Student: The target is a DUF2188 domain-containing protein from Rhodanobacteraceae: MQRTILYVPFNASAHGQWTLRRNADLVGQFPTRDDAMRHALALITSIQNLPGHEVAIKVEEEDGVWRLA

The starting nanobody is: QVQLQESGGGLVQAGGSLRLSCAASGNTSNIDIMGWYRQAPGKEREFVAGISRSGTTYYADSVKGRFTISRDNAKNTVYLQMNSLKPEDTAVYYCAVFENIGRGRLLPLDYWGQGTQVTVSS

Predicted structure:
Amino acid sequence: MQRTILYVPFNASAHGQWTLRRNADLVGQFPTRDDAMRHALALITSIQNLPGHEVAIKVEEEDGVWRLA
Amino acid sequence: QVQLQESGGGLVQAGGSLRLSCAASGNTSNIDIMGWYRQAPGKEREFVAGISRSGTTYYADSVKGRFTISRDNAKNTVYLQMNSLKPEDTAVYYCAVFENIGRGRLLPLDYWGQGTQVTVSS
Repeated sequence: MQRTILYVPFNASAHGQWTLRRNADLVGQFPTRDDAMRHALALITSIQNLPGHEVAIKVEEEDGVWRLA
Repeated sequence: QVQLQESGGGLVQAGGSLRLSCAASGNTSNIDIMGWYRQAPGKEREFVAGISRSGTTYYADSVKGRFTISRDNAKNTVYLQMNSLKPEDTAVYYCAVFENIGRGRLLPLDYWGQGTQVTVSS
């Protein structure tokens, strides 16, 4: 079983963008966390269609704790 | 195990409205995001809308402004109000849930419901 993690790191910069990563790879940059989450939810089915793959979403909060939005 | 039951699909004319429901039962204490995906014939399944336990909503661009997602946390039930329906909304709509497995991890369930058919005639 292979696992893909879609990461939404916390954006501490007022001028930066929220990112979405597929494992280590940058997928995109977005103006809000909700936009990044929407894209993560949209990617789920393409990853789950691959045989033997699991997918999870991991969201970082401002205090460095990874939790749901 | 979580069991999902979709309902509310049907045949409707363009411009019409439908409301879908999905009830989750079983081990529901860890459910966080509930939502909807759809699959039209010959196309890949695509995200439609989602809502978190705290009420944050997510919509695909193609449905924004026309669809409204809501949930009843006490009943573990998600609803999709679909207004201004178009023929391109024709699809089987599948309920999906994402469990919080701790420390910010969301895990989609491995199984989907049976789906509910929505057909929009021109």

Tutor: All structures and binding effects here are inferred by computation, not observed.

Student: Does the swap F98->D in the binder reduce its predicted hold on the target?

Tutor: Yes, the hold is reduced. F98, in CDR3, rests against L41 and I44 on the target's helix, and the variant has no reliable pose. A short, charged aspartate probably makes a poor cover for that greasy patch. The starting design remains the template for further swaps.

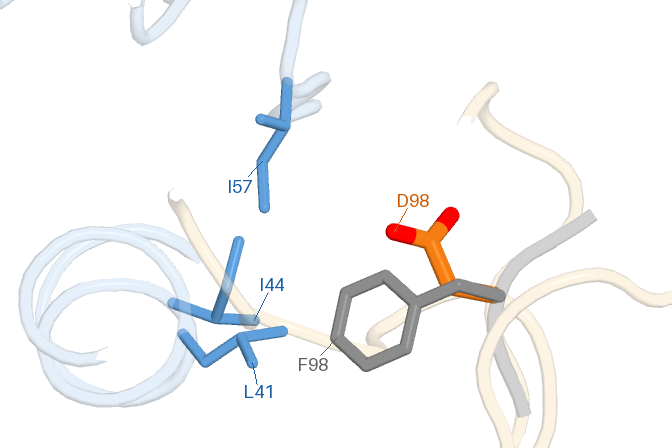
F98->D laid onto the earlier pose near target L41, I44 and I57, with the old side chain gray, the new one orange and target residues blue. Here and below, any dashes link polar atoms that lie close in one sampled model; a bond that most other predictions lack is treated as absent in the text.

Student: True or false: G104->A/R105->G is predicted to outperform the template.

Tutor: False, it underperforms. Both CDR3 residues only graze the target around I57, K58 and L68, and the variant cannot be placed with confidence. Moving a glycine may alter the loop's preferred shape, but neither swap can be singled out.

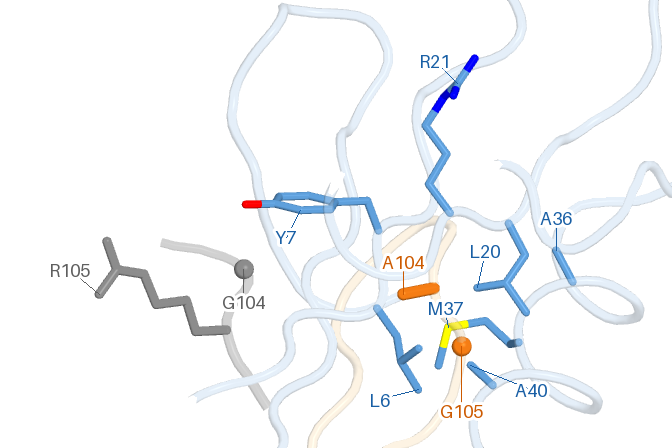
G104->A/R105->G laid onto the earlier pose, with target residues including L20, R21 and M37.

Student: Is Y59->H/G104->N predicted to bind more strongly?

Tutor: No, it appears comparable. Binder position 59, in CDR2, just brushes target R38 with either ring. N104 settles against target R67, where glycine made only glancing contact, but the pair brings no net benefit and is not kept.

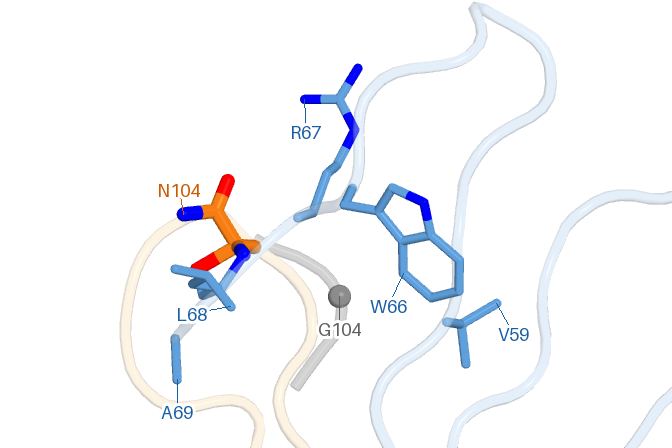
G104->N with target V59, W66, R67, L68 and A69.

Student: Would you label S54->I a gain, a loss or neutral for predicted binding?

Tutor: A gain. S54 in CDR2 has no lasting contact with the target, and isoleucine only skims target A69. So faint a touch hardly explains the improvement. This variant becomes the template.

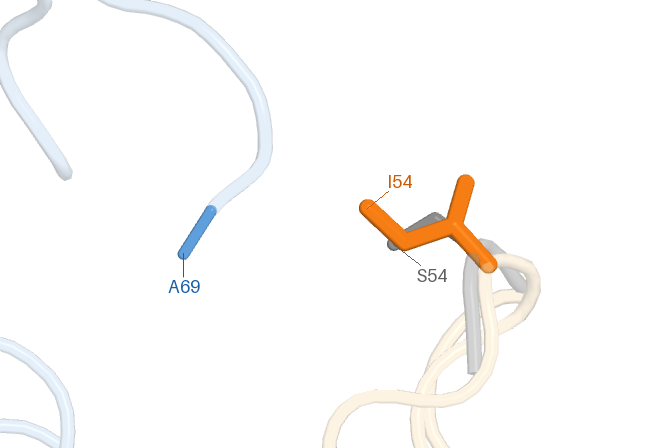
S54->I with target A69.

Student: Is L106->I/P108->R expected to let the binder engage more strongly?

Tutor: Yes, much more strongly, and both swaps are carried forward. Before, L106 pairs its backbone with target I57 and leans on I57 and L68, while P108 sits against target I44, Q48 and V55. Afterward, I106 lies against target K58 and R108 scarcely reaches V55.

Student: What changes around them?

Tutor: CDR3 shifts along the target's strand. Binder L107 takes over the backbone hydrogen bond to I57, and binder R105 pairs with and rests on target V59. Binder G104 and R45 lose their bonds to target W66 and T45, and binder Y58 leaves target R38. The new strand pairing plausibly outweighs those losses. Isoleucine favors extended backbones and removing proline frees the chain, so either swap could contribute.

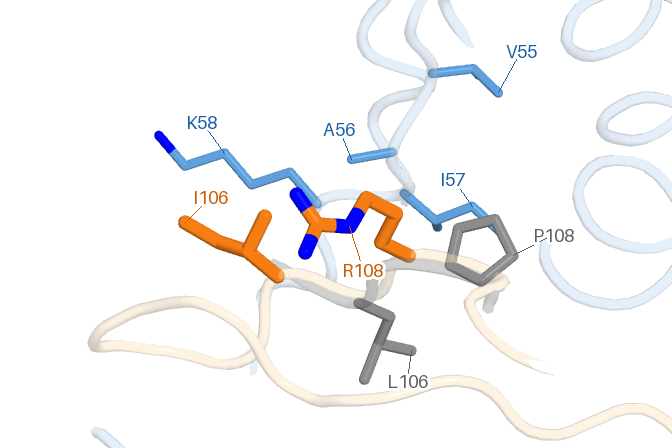
L106->I/P108->R, with the old binder laid onto the new pose, beside target V55, A56, I57 and K58.

Student: Does Y58->W/R105->G weaken the modelled hold?

Tutor: Yes, greatly. In CDR2, W58 keeps tyrosine's contacts with target D34, M37 and L41 and adds R38. G105, however, loses the backbone bond to target V59 and the contact with E61. Binder L107 also comes off V59, and binder I33 off L41. A flexible glycine may loosen the strand pairing, though the larger ring could share the blame.

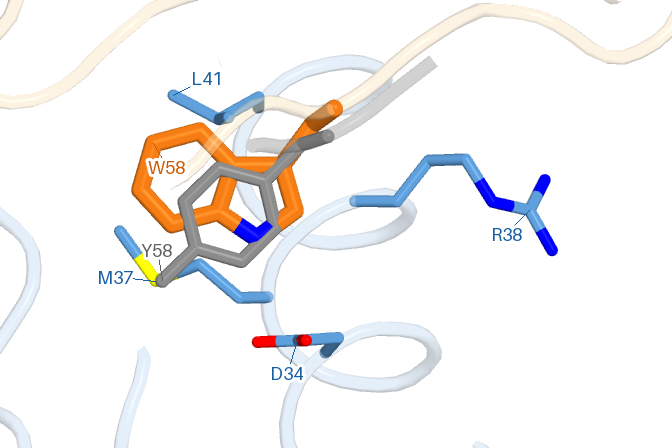
Y58->W with target D34, M37, R38 and L41.

Student: True or false: F98->R/R105->M would beat the template in predicted binding.

Tutor: False, it falls far short, with no dependable pose. The variant replaces both the ring covering target L41 and I44 and the arginine lying along target V59 and E61. As with aspartate, a charge at 98 probably suits that nonpolar patch badly, but its effect is not isolated here.

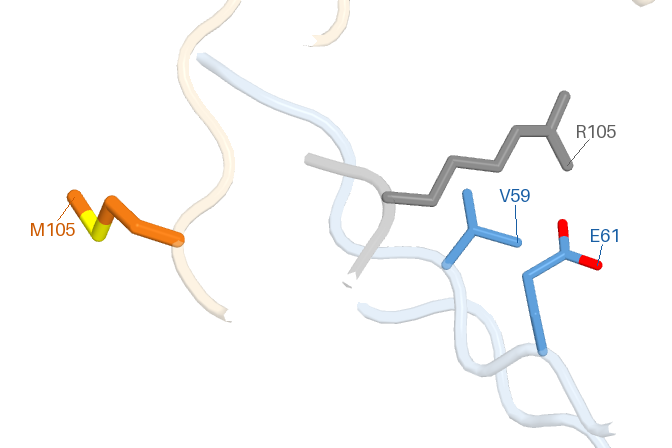
R105->M laid onto the earlier pose near target V59 and E61.

Student: Is R105->V alone predicted to bind more strongly?

Tutor: No, it appears far weaker. Valine keeps the backbone bond to target V59 and meets W66 and R67, and binder L109 gains contact with target Q48. But position 105 no longer reaches target E61, and binder L107 leaves V59. The backbone bond alone seems insufficient. Arginine's length and charge may suit this spot beside acidic E61, despite the like charge of target R33 nearby.

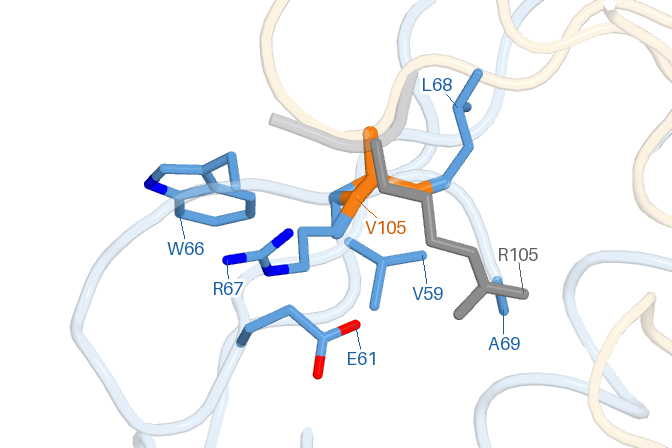
R105->V with target V59, E61, W66, R67, L68 and A69.

Student: Is T56->G/R105->W a predicted gain, loss or neutral?

Tutor: A large loss. Glycine gives up the light touch of binder T56 on target D34. W105 keeps the backbone bond to target V59 but lies against K58 instead of V59 and E61, and binder L107 again leaves V59. Bulk seems not to replace arginine, although the CDR2 swap may also matter.

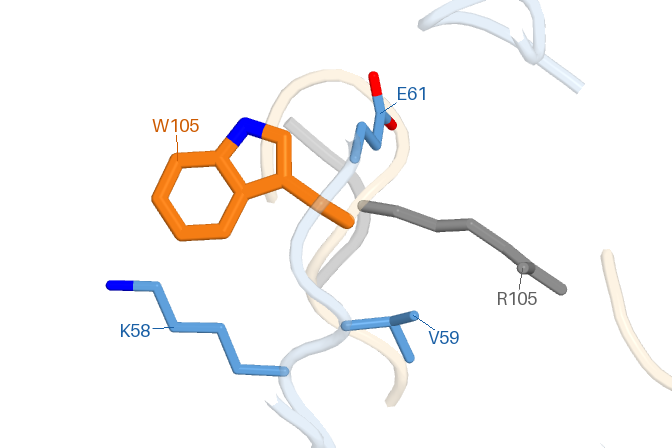
R105->W with target K58, V59 and E61.

Student: Should Y58->R give stronger engagement in the model?

Tutor: No, much weaker, and the pose becomes uncertain. Tyrosine lies across target D34, M37 and L41. Arginine might seem a partner for D34, but it removes the ring from a largely nonpolar surface and brings positive charge near target R38. Either could explain the drop.

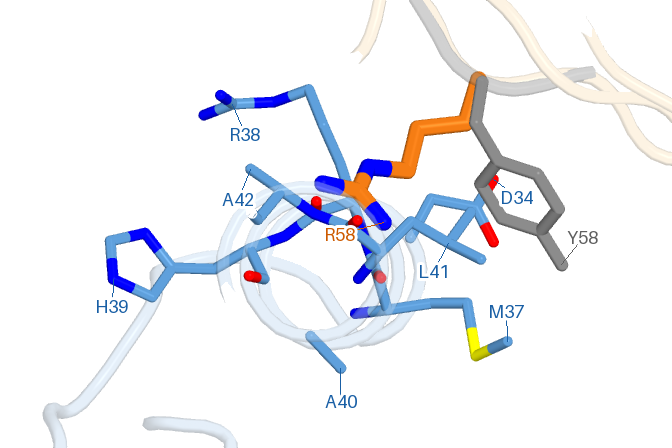
Y58->R laid onto the earlier pose, with target residues including D34, M37, R38 and L41.

Student: Does Y58->H/F98->Y reduce the predicted hold?

Tutor: Yes, sharply. H58 retains tyrosine's partners and adds a hydrogen bond to target D34, while Y98 still covers target L41 and I44. Binder L107 loses target V59, however. The local contacts do not explain so large a fall, and an added hydrogen bond evidently does not guarantee a better prediction.

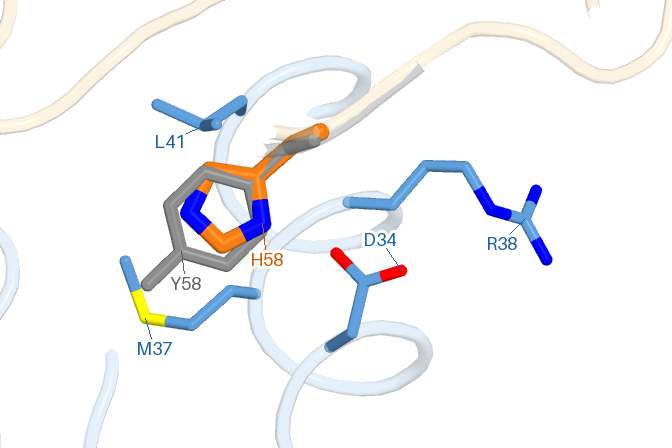
Y58->H with target D34, M37, R38 and L41.

Student: True or false: R105->L/L109->Q is expected to outperform the template.

Tutor: False, it does far worse. L105 pairs its backbone with target I57 instead of V59, and binder L107 leaves V59. Q109 loses leucine's backbone bond to target Q48. Framework R45 regains target T45, but CDR3 appears to have slipped out of its favorable alignment.

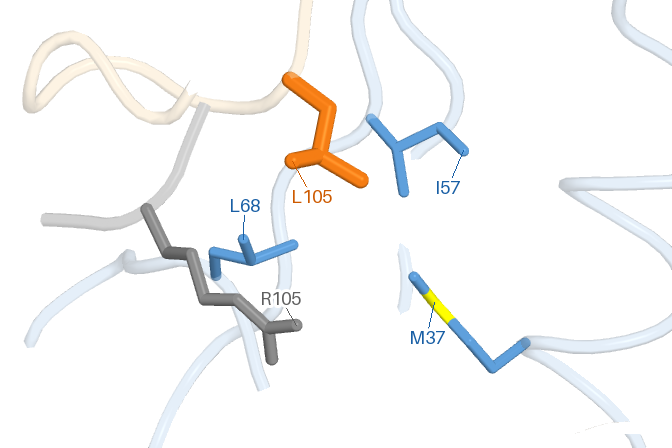
R105->L, with the old binder laid onto the new pose, beside target M37, I57 and L68.

Student: Is I33->V/R108->P predicted to bind more strongly?

Tutor: No, far more weakly, with no trustworthy pose. Valine shortens a CDR1 side chain that rests on target L41. R108 hardly meets target V55, but restoring proline constrains the backbone right beside the paired L107. Proline is accommodated in the starting arrangement, so any conflict would be with the shifted loop, and the two swaps cannot be separated.

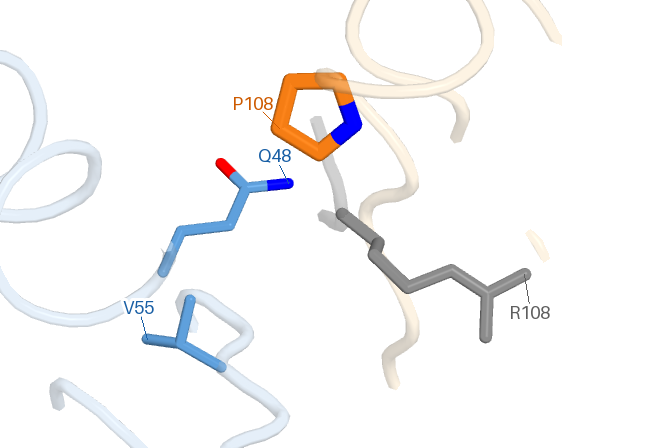
R108->P laid onto the earlier pose near target Q48 and V55.

Student: How would you label Y59->F/L109->H for predicted binding?

Tutor: A loss. F59 grazes target R38 just as tyrosine does. H109 keeps the backbone bond to target Q48 and adds another hydrogen bond to it, and framework R45 returns to target T45. Yet binder L107 loses target V59, which suggests that the polar gains come at the expense of the loop's fit.

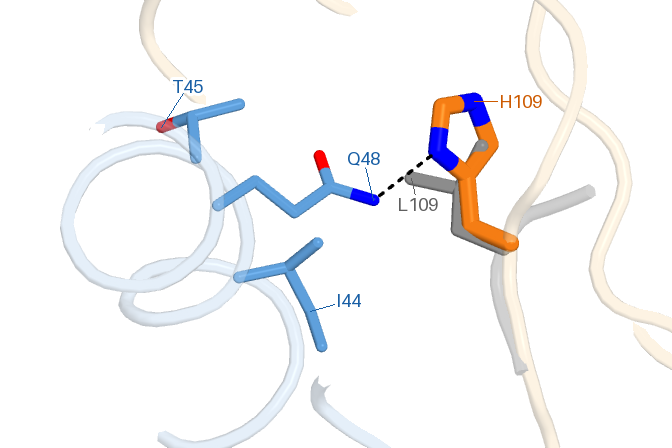
L109->H with target I44, T45 and Q48.

Student: Will L107->Y/R108->Y strengthen the predicted engagement?

Tutor: No, it becomes much weaker. Y107 keeps the backbone bond to target I57 and the contact with V59, and also reaches M37. Y108 settles on target A56, where arginine only brushed V55. Meanwhile binder I33 loses target L41. The larger rings may push the binder off the helix, so keeping V59 covered is not enough.

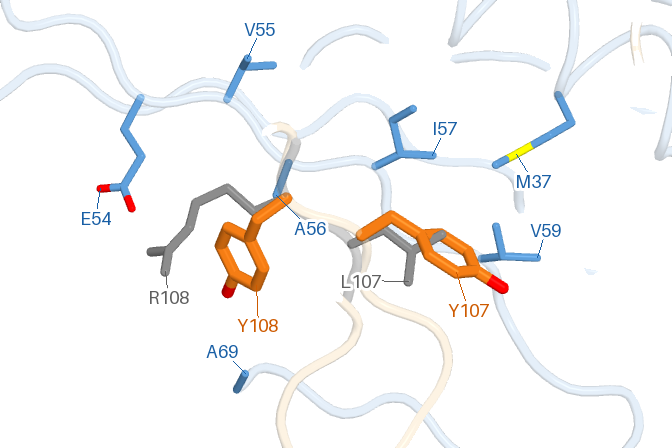
L107->Y/R108->Y with target residues including M37, V55, A56, I57 and V59.

Student: Does L109->F lessen the computed hold?

Tutor: Yes, by a wide margin. L109 bonds to target Q48 through its backbone, which phenylalanine could in principle also do, yet no convincing pose emerges. The rigid ring may fit poorly beside the target's helix.

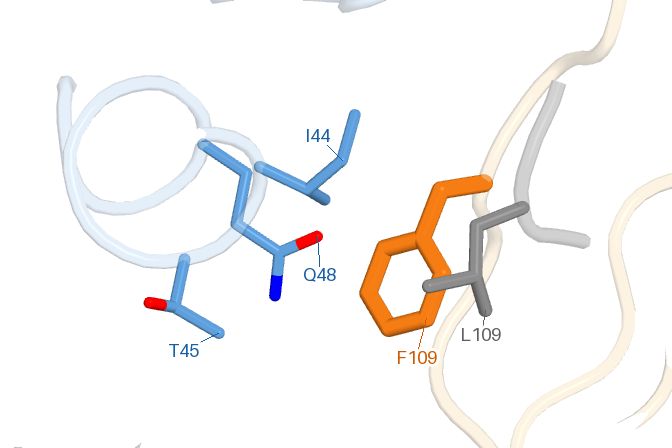
L109->F with target I44, T45 and Q48.

Student: True or false: Y58->N/R105->F would surpass the template in the model.

Tutor: False, it falls well below, and its placement is unreliable. Asparagine offers little to cover target M37 and L41, and phenylalanine removes the charge beside target E61. Swaps at each position already fare badly alone, so both may contribute.

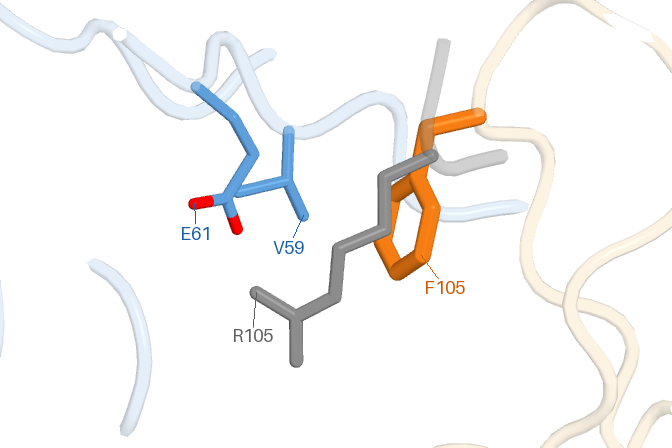
R105->F laid onto the earlier pose near target V59 and E61.

Student: Is Y59->E/R103->P predicted to bind more strongly?

Tutor: Yes, it appears stronger, and it becomes the template. E59, like tyrosine, only skims target R38. P103 lightly touches target K58, where arginine had no stable contact. These contacts explain little. Proline may steady CDR3, or less positive charge may help near R38 and K58, but neither swap is tested alone.

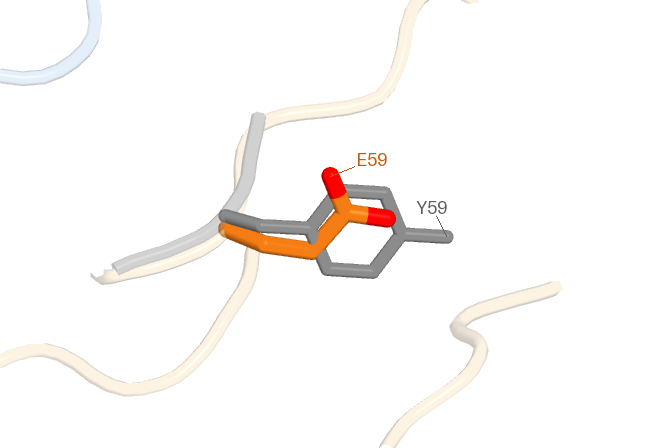
Y59->E, with no target residue close enough to be drawn.

Student: Is T56->I a gain, a loss or neutral in the predictions?

Tutor: A large loss. Both side chains only brush target D34. Further away, binder R45 regains its bond to target T45 while binder L107 leaves target V59. That hints at a shifted pose, though the local contacts do not show why.

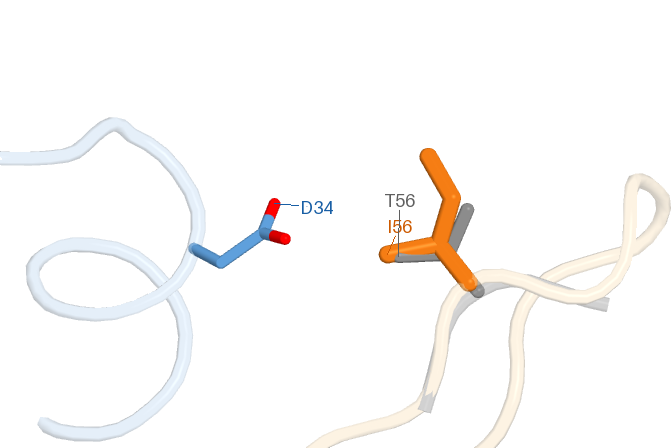
T56->I with target D34.

Student: Which design comes out best overall?

Tutor: The one carrying S54->I/Y59->E/R103->P/L106->I/P108->R. It is predicted to bind far better than the start, with a confidently modelled interface: QVQLQESGGGLVQAGGSLRLSCAASGNTSNIDIMGWYRQAPGKEREFVAGISRIGTTYEADSVKGRFTISRDNAKNTVYLQMNSLKPEDTAVYYCAVFENIGPGRILRLDYWGQGTQVTVSS

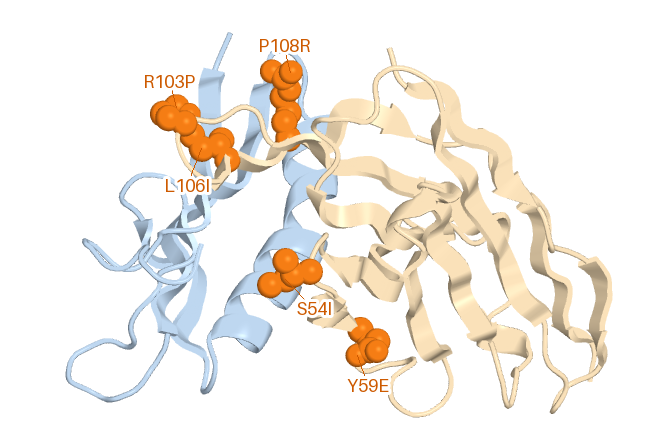
The whole final complex, with the target pale blue, the binder pale orange and side chains that differ from the start as orange spheres.

Student: So what does this target want from a binder?

Tutor: The predictions favor covering its helix with nonpolar and aromatic side chains. Binder I33, F47, Y58 and F98 gather around target L41, with Y58 extending to D34 and M37, and F98 to I44. Binder Y37 and W112 rest on target T45, and binder D61 forms a salt bridge with target R38.

They also favor a CDR3 paired with the target's strand: arginine at 105 bonded to V59, isoleucine at 106 against K58, and leucine at 107 bonded to I57 while resting on V59. Leucine at 109 meets the helix at target Q48.

They disfavor charge at 58 or 98, replacing R105 in this alignment, phenylalanine at 109 and isoleucine at 56. Many weaker variants lose the contact between binder L107 and target V59, so extra contacts elsewhere are not favored when they disturb the loop's fit.